Biochemist: The target is a helix-turn-helix transcriptional regulator from Streptomyces, possibly just one domain of it, and the binder is a 64-residue minibinder.

Target sequence: MPAVTRLTQDRAGQSVCRVPDDVIDDGWIDREAARIGTRIRTVREYRGLTQETVFLAVPMNRAHYQEIEAGRANPTLRTLIRIARAIGVDLSELVT

Starting binder: SPAAELAEREYRDHLKWLSRFISQVHEALAESSSREERRDIRATIALFARYFDERVRAHRAANQ

Predicted complex (target, then binder):
Amino acid sequence: MPAVTRLTQDRAGQSVCRVPDDVIDDGWIDREAARIGTRIRTVREYRGLTQETVFLAVPMNRAHYQEIEAGRANPTLRTLIRIARAIGVDLSELVT
Amino acid sequence: SPAAELAEREYRDHLKWLSRFISQVHEALAESSSREERRDIRATIALFARYFDERVRAHRAANQ
Repeated sequence: MPAVTRLTQDRAGQSVCRVPDDVIDDGWIDREAARIGTRIRTVREYRGLTQETVFLAVPMNRAHYQEIEAGRANPTLRTLIRIARAIGVDLSELVT
Repeated sequence: SPAAELAEREYRDHLKWLSRFISQVHEALAESSSREERRDIRATIALFARYFDERVRAHRAANQ
């Protein structure tokens, strides 16, 4: 594993000494997409809704919606808002 | 231990995502021209900022 301490810089160029969490790890986005996709599926199923009911109400196409629930897509904020409205829950229920 | 390392990674992943998400909501606030929309966006920021703090506190308590 790479060294656990690395100086990083913010947008203003200031150095910040932190344990590096992104030295080789570029997979956290994919792991979070998977978690959020599972959360969406869980909340939808708890509400008794089919995938079809949801993607028609968003609206978005079937394949794209299915990729989101499977964690293979990285949906935007706007997309997540639309899904939350289609399911009938607060956005926080999908992303916390 | 491997289990503890996995839990720590999942925690860090979640905080990174929340931080990025909150930043996106701040950008939406800066771009909004609707008073009603800005009010809703500010409420969203406040909610997720509190949630972020609660996650950090819960994590620290669990690892004392």

What does the site look like?

Structural biologist: It is mostly helical, with some loops. The target offers hydrophobic residues such as Trp28, Ile36, Leu77 and Val95, alongside the charged Arg31, Glu32 and Arg78. All structures and binding changes here are computed, not measured.

Biochemist: Each design builds on the best so far, which we call the reference. Is the binder mutation Phe21→Leu an improvement over the start?

Structural biologist: No, it is predicted to be a step backward. It replaces an aromatic ring in helix 1 with a smaller side chain, but neither design can be placed reliably on the target, so contacts offer no explanation.

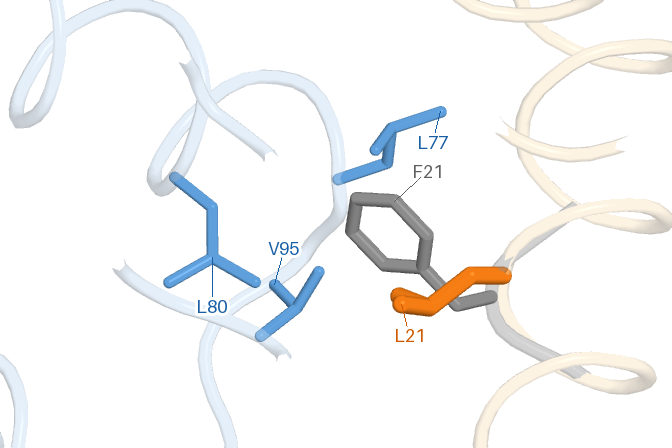
Phe21→Leu near target Leu77, Leu80 and Val95, with the old binder overlaid on the new pose, the old side chain gray, the new one orange and target residues blue. These views use one predicted model apiece and draw its polar contacts as dashes; the discussion ignores those that don't recur across predictions.

Biochemist: Would Arg12→Glu + Arg20→Lys hurt the binder's grip?

Structural biologist: Yes, predicted binding weakens. Helix 1 loses net positive charge, but the pose remains uncertain and neither mutation can be singled out.

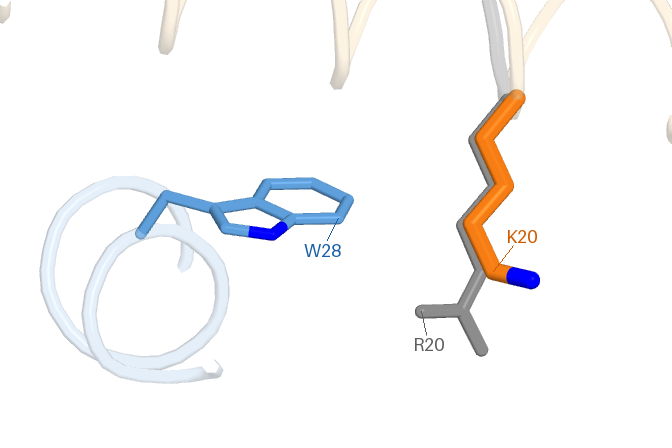
Arg20→Lys beside target Trp28, with the old binder overlaid on the new pose.

Biochemist: Could Trp17→Leu + Ala28→Met boost binding?

Structural biologist: Yes, the predicted gain is large, and a well-defined pose appears. On binder helix 1, Leu17 nestles against target Trp28, Glu32 and Ile36, while Met28 reaches target Arg78. Leucine may fit where tryptophan is too bulky, and methionine may span a gap that alanine cannot, though their contributions are inseparable here. Both enter the reference.

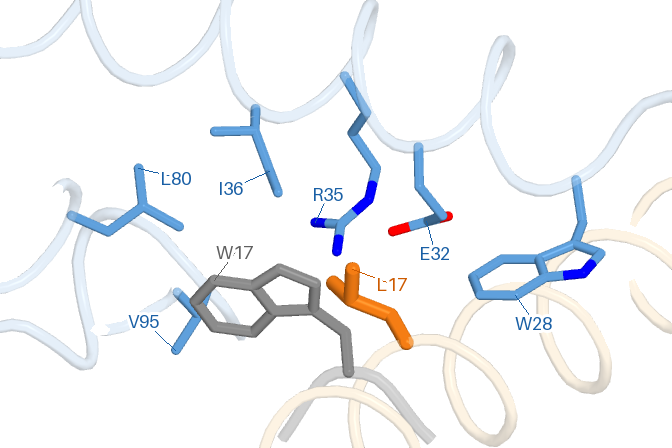
Trp17→Leu among target Trp28, Glu32, Ile36 and neighbors.

Biochemist: Is Leu17→Phe + Tyr51→Ile expected to enhance or reduce affinity?

Structural biologist: It is expected to reduce it. Binder residue 17 keeps target Glu32 and Ile36 but trades Trp28 for Val95. On binder helix 2, Tyr51 rests against target Ser92, Val95 and Thr96, whereas isoleucine only grazes the last two. Either change could spoil the fit, despite new packing elsewhere on target Leu77 and Ser92.

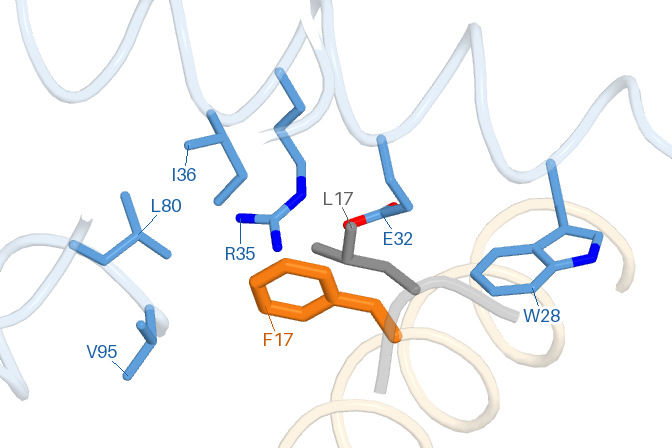
Leu17→Phe with target Trp28, Glu32, Ile36 and Val95.

Biochemist: Suppose someone swaps in Val25→Gly. Is that an upgrade?

Structural biologist: Yes, a predicted upgrade. Either residue only brushes target Leu77 from helix 1, and glycine usually destabilizes helices, so the benefit may come from letting neighbors settle. Binder Phe21 gains contact with target Ile36, binder Met28 with target Leu77, and binder Glu37 forms a salt bridge to target Arg78. Binder His14 does lose its hydrogen bond to the target's Val95 backbone. Gly25 joins the reference.

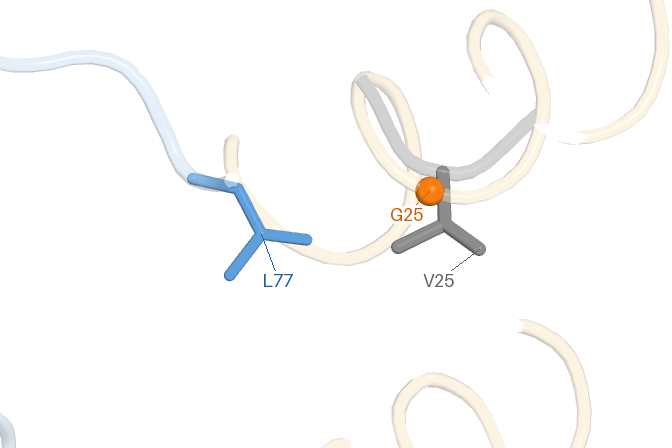
Val25→Gly beside target Leu77.

Biochemist: Is Leu17→Asn + Gly25→Asp an improvement on that?

Structural biologist: No, it is a large predicted step backward, with no reliable pose. A polar amide replaces the leucine lying against target Trp28, Glu32 and Ile36, and a charge arrives beside target Leu77. Either could be costly next to hydrophobic surface.

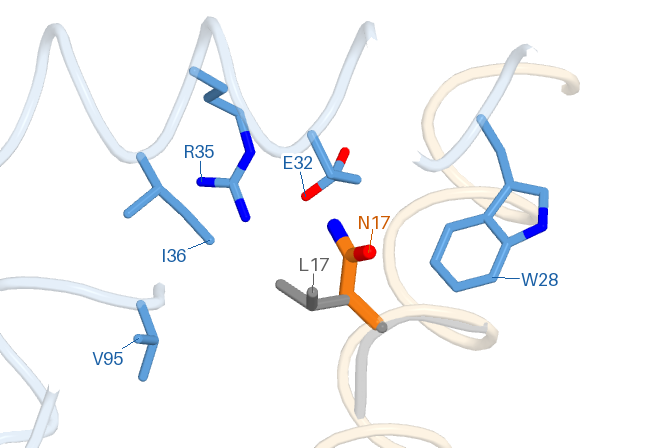
Leu17→Asn overlaid on the reference pose, near target Trp28, Glu32 and Ile36.

Biochemist: Would Asp13→Tyr + Lys16→Trp loosen the grip?

Structural biologist: Yes, modelled binding is far weaker, and the placement becomes uncertain. Both original helix 1 residues touch target Trp28. Binder Asp13 also forms a salt bridge with target Arg31, despite lying against the target's like-charged Glu32. Two bulky aromatics give up that bridge and may crowd the site.

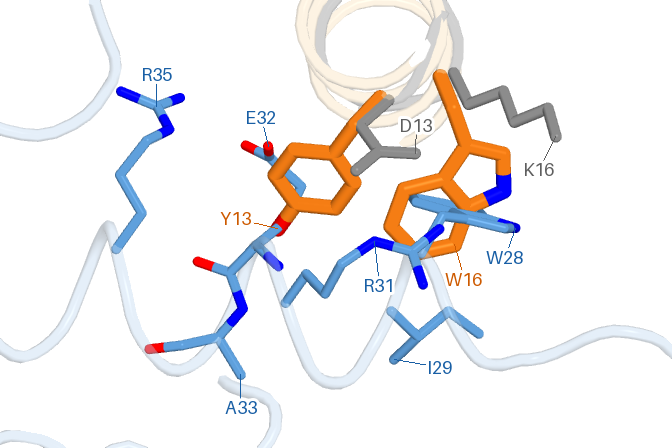
Asp13→Tyr + Lys16→Trp overlaid on the reference pose, near target Trp28, Arg31 and Glu32.

Biochemist: Could Gln24→Asn strengthen binding?

Structural biologist: No, it is predicted to reduce it sharply. From binder helix 1, Gln24 lies against target Thr76 and Leu77 and hydrogen-bonds to the Leu77 backbone. The asparagine design has no dependable pose. Its amide sits on a chain one carbon shorter, so it probably cannot reach.

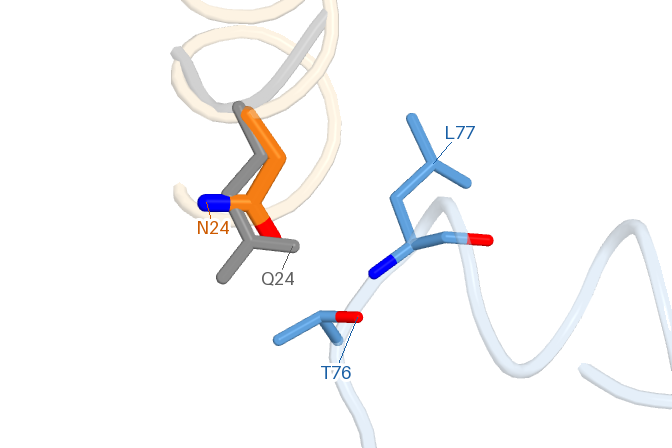
Gln24→Asn overlaid on the reference pose, beside target Thr76 and Leu77.

Biochemist: Should Arg20→Tyr be affinity-enhancing or affinity-reducing?

Structural biologist: It is expected to be neither. The pose shifts, but both side chains lean on target Trp28 from helix 1, suggesting that this contact does not need a positive charge. The reference keeps Arg20.

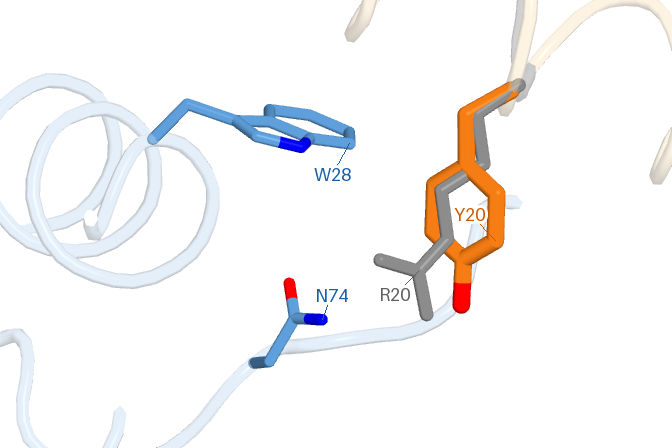
Arg20→Tyr near target Trp28 and Asn74, with the old binder overlaid on the new pose.

Biochemist: Suppose Met28→Glu goes in. Is that an upgrade?

Structural biologist: No, a large predicted downgrade. Methionine covers target Leu77 and Arg78, while glutamate makes a salt bridge to Arg78 instead. Binder Phe21 loses target Ile36 and Val95, and binder Gln24 loses target Thr76, although binder His14 and Tyr51 regain target Val95. Apparently the charge pair cannot repay the lost packing.

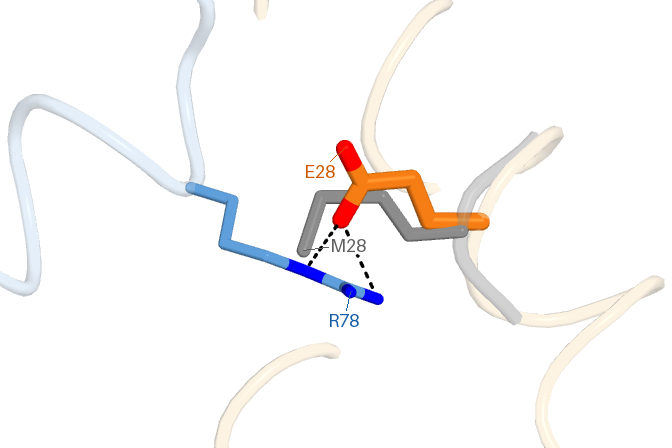
Met28→Glu beside target Arg78, with the old binder overlaid on the new pose.

Biochemist: Does His14→Met + Phe48→Asp improve on the reference?

Structural biologist: No, it is predicted to be far worse, and cannot be placed with confidence. In the reference, binder His14 touches target Thr96 from helix 1, and Phe48 meets target Leu77, Leu91 and Val95 from helix 2. Burying a charge in that hydrophobic patch is a plausible cause, though losing the histidine may also matter.

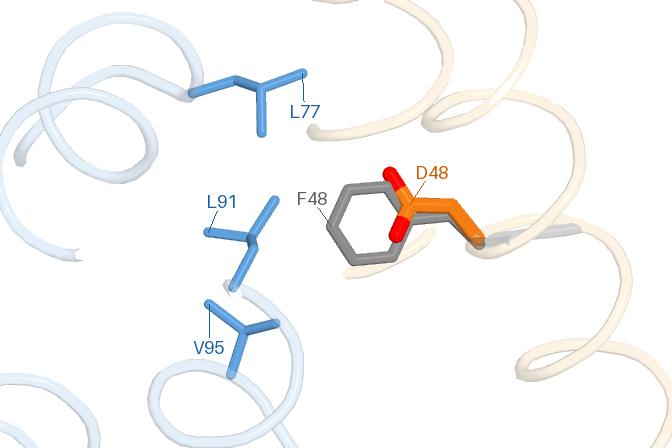
Phe48→Asp overlaid on the reference pose, among target Leu77, Leu91 and Val95.

Biochemist: Would Asp13→Tyr + Phe48→Tyr hurt binding?

Structural biologist: Yes, the computed loss is large, and the pose is again unclear. Binder residue 13 can no longer form its salt bridge with target Arg31, and residue 48 brings a hydroxyl to the hydrophobic patch. Either might be responsible.

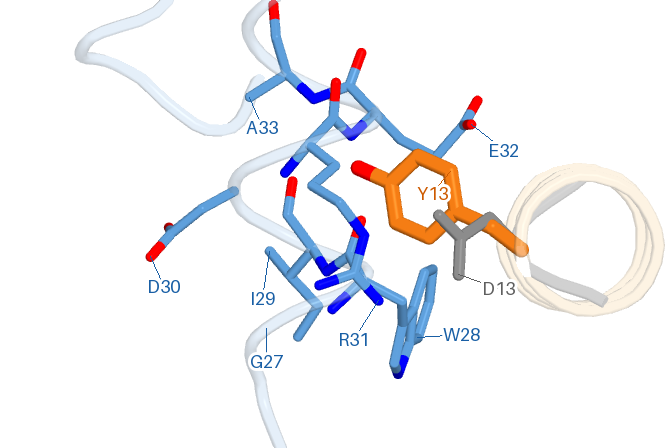
Asp13→Tyr overlaid on the reference pose, near target Trp28, Arg31 and Glu32.

Biochemist: Could Gln24→Val boost affinity?

Structural biologist: No, predicted affinity falls steeply, leaving no trustworthy pose. Valine's side chain cannot hydrogen-bond to the target's Leu77 backbone. Together with the asparagine result, this suggests the position needs both length and a polar tip.

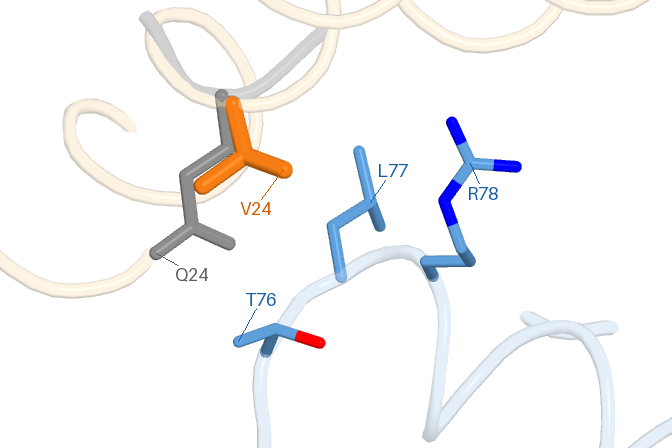
Gln24→Val overlaid on the reference pose, beside target Thr76, Leu77 and Arg78.

Biochemist: Is Asp13→Asn + Glu37→Tyr expected to raise or lower affinity?

Structural biologist: It is expected to lower it greatly, with no settled placement. The binder loses the charges behind two salt bridges, from Asp13 to target Arg31 and from Glu37, on helix 2, to target Arg78. Asparagine nearly preserves aspartate's shape, so charge may be what matters, but neither mutation appears alone.

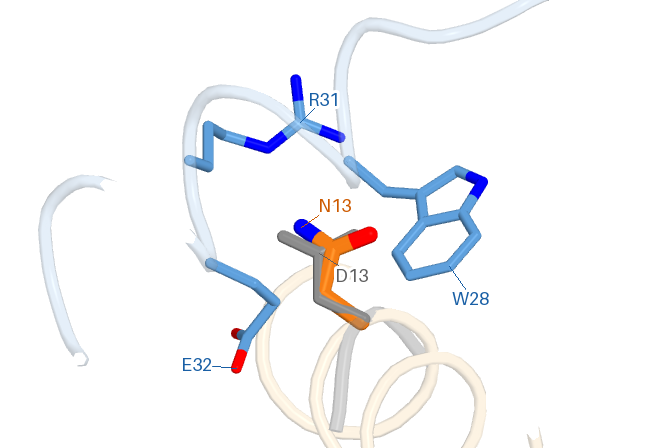
Asp13→Asn overlaid on the reference pose, near target Trp28, Arg31 and Glu32.

Biochemist: Would swapping in Gly25→Glu + Glu31→Arg be an upgrade?

Structural biologist: No, a severe predicted downgrade, without a reliable pose. In the reference, binder Glu31 on helix 1 also pairs with target Arg78, which an arginine could repel. Glutamate at binder position 25 meanwhile adds bulk and charge beside target Leu77, and may share the blame.

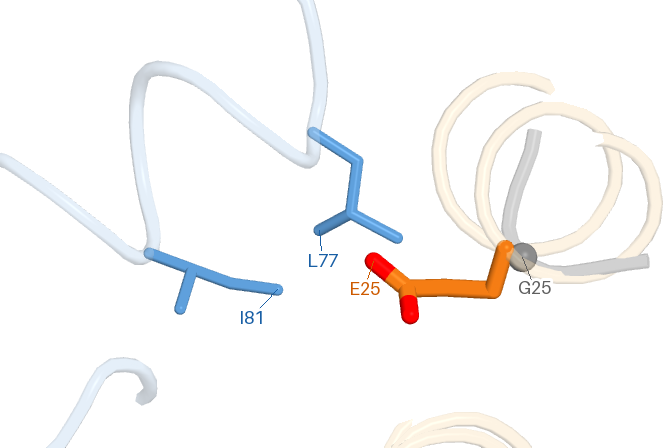
Gly25→Glu overlaid on the reference pose, near target Leu77 and Ile81.

Biochemist: Is Phe48→Leu + Tyr51→Leu an improvement?

Structural biologist: Yes, a large predicted improvement, and both mutations are kept. Each helix 2 position actually touches less. Binder Leu48 retains target Leu77 but not Leu91 or Val95, and binder Leu51 retains target Ser92 but not Thr96. Elsewhere, binder Leu47 gains target Leu91 and binder His14 recovers its hydrogen bond to the target's Val95 backbone, though binder Asp13 nears the target's like-charged Asp25. Smaller side chains may let the helices seat better, but the contacts don't fully explain the gain.

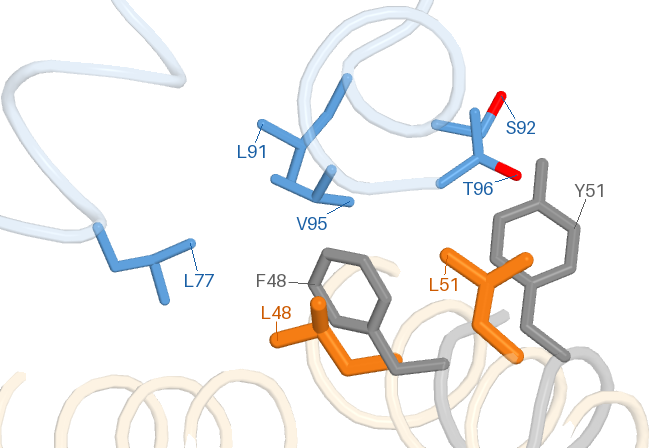
Phe48→Leu + Tyr51→Leu with target Leu77, Leu91, Ser92, Val95 and Thr96.

Biochemist: Which design is best overall?

Structural biologist: The one carrying Trp17→Leu + Val25→Gly + Ala28→Met + Phe48→Leu + Tyr51→Leu. It is predicted to bind far better than the start, with a confidently modelled interface.

Final binder: SPAAELAEREYRDHLKLLSRFISQGHEMLAESSSREERRDIRATIALLARLFDERVRAHRAANQ

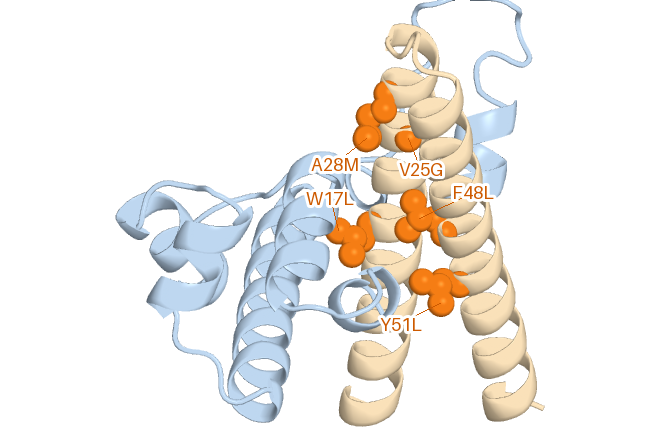
The whole final complex, with the target pale blue, the binder pale orange and side chains that differ from the start as orange spheres.

Biochemist: So what does this target want from a binder?

Structural biologist: The predictions favor a hydrophobic face of carefully sized side chains. Binder Leu17 and Phe21 cover target Ile36, with Phe21 also reaching target Leu77, Leu80 and Val95, and binder Met28 lies across target Leu77 and Arg78. On the binder's second helix, leucines at 48 and 51 are favored as a pair over the aromatics. Glycine beats valine at binder position 25, while position 20 accepts arginine or tyrosine.

Among polar contacts, they favor binder Gln24 reaching the target's Leu77 backbone, and probably acidic residues at binder positions 13 and 37, facing target Arg31 and Arg78. They argue against shortening binder Gln24 or trading Met28's packing for a charge. Less certainly, since these mutations come in pairs, they disfavor aromatics at binder positions 13 and 17, polar or charged groups at 17, 25 and 48, and a positive charge at 31.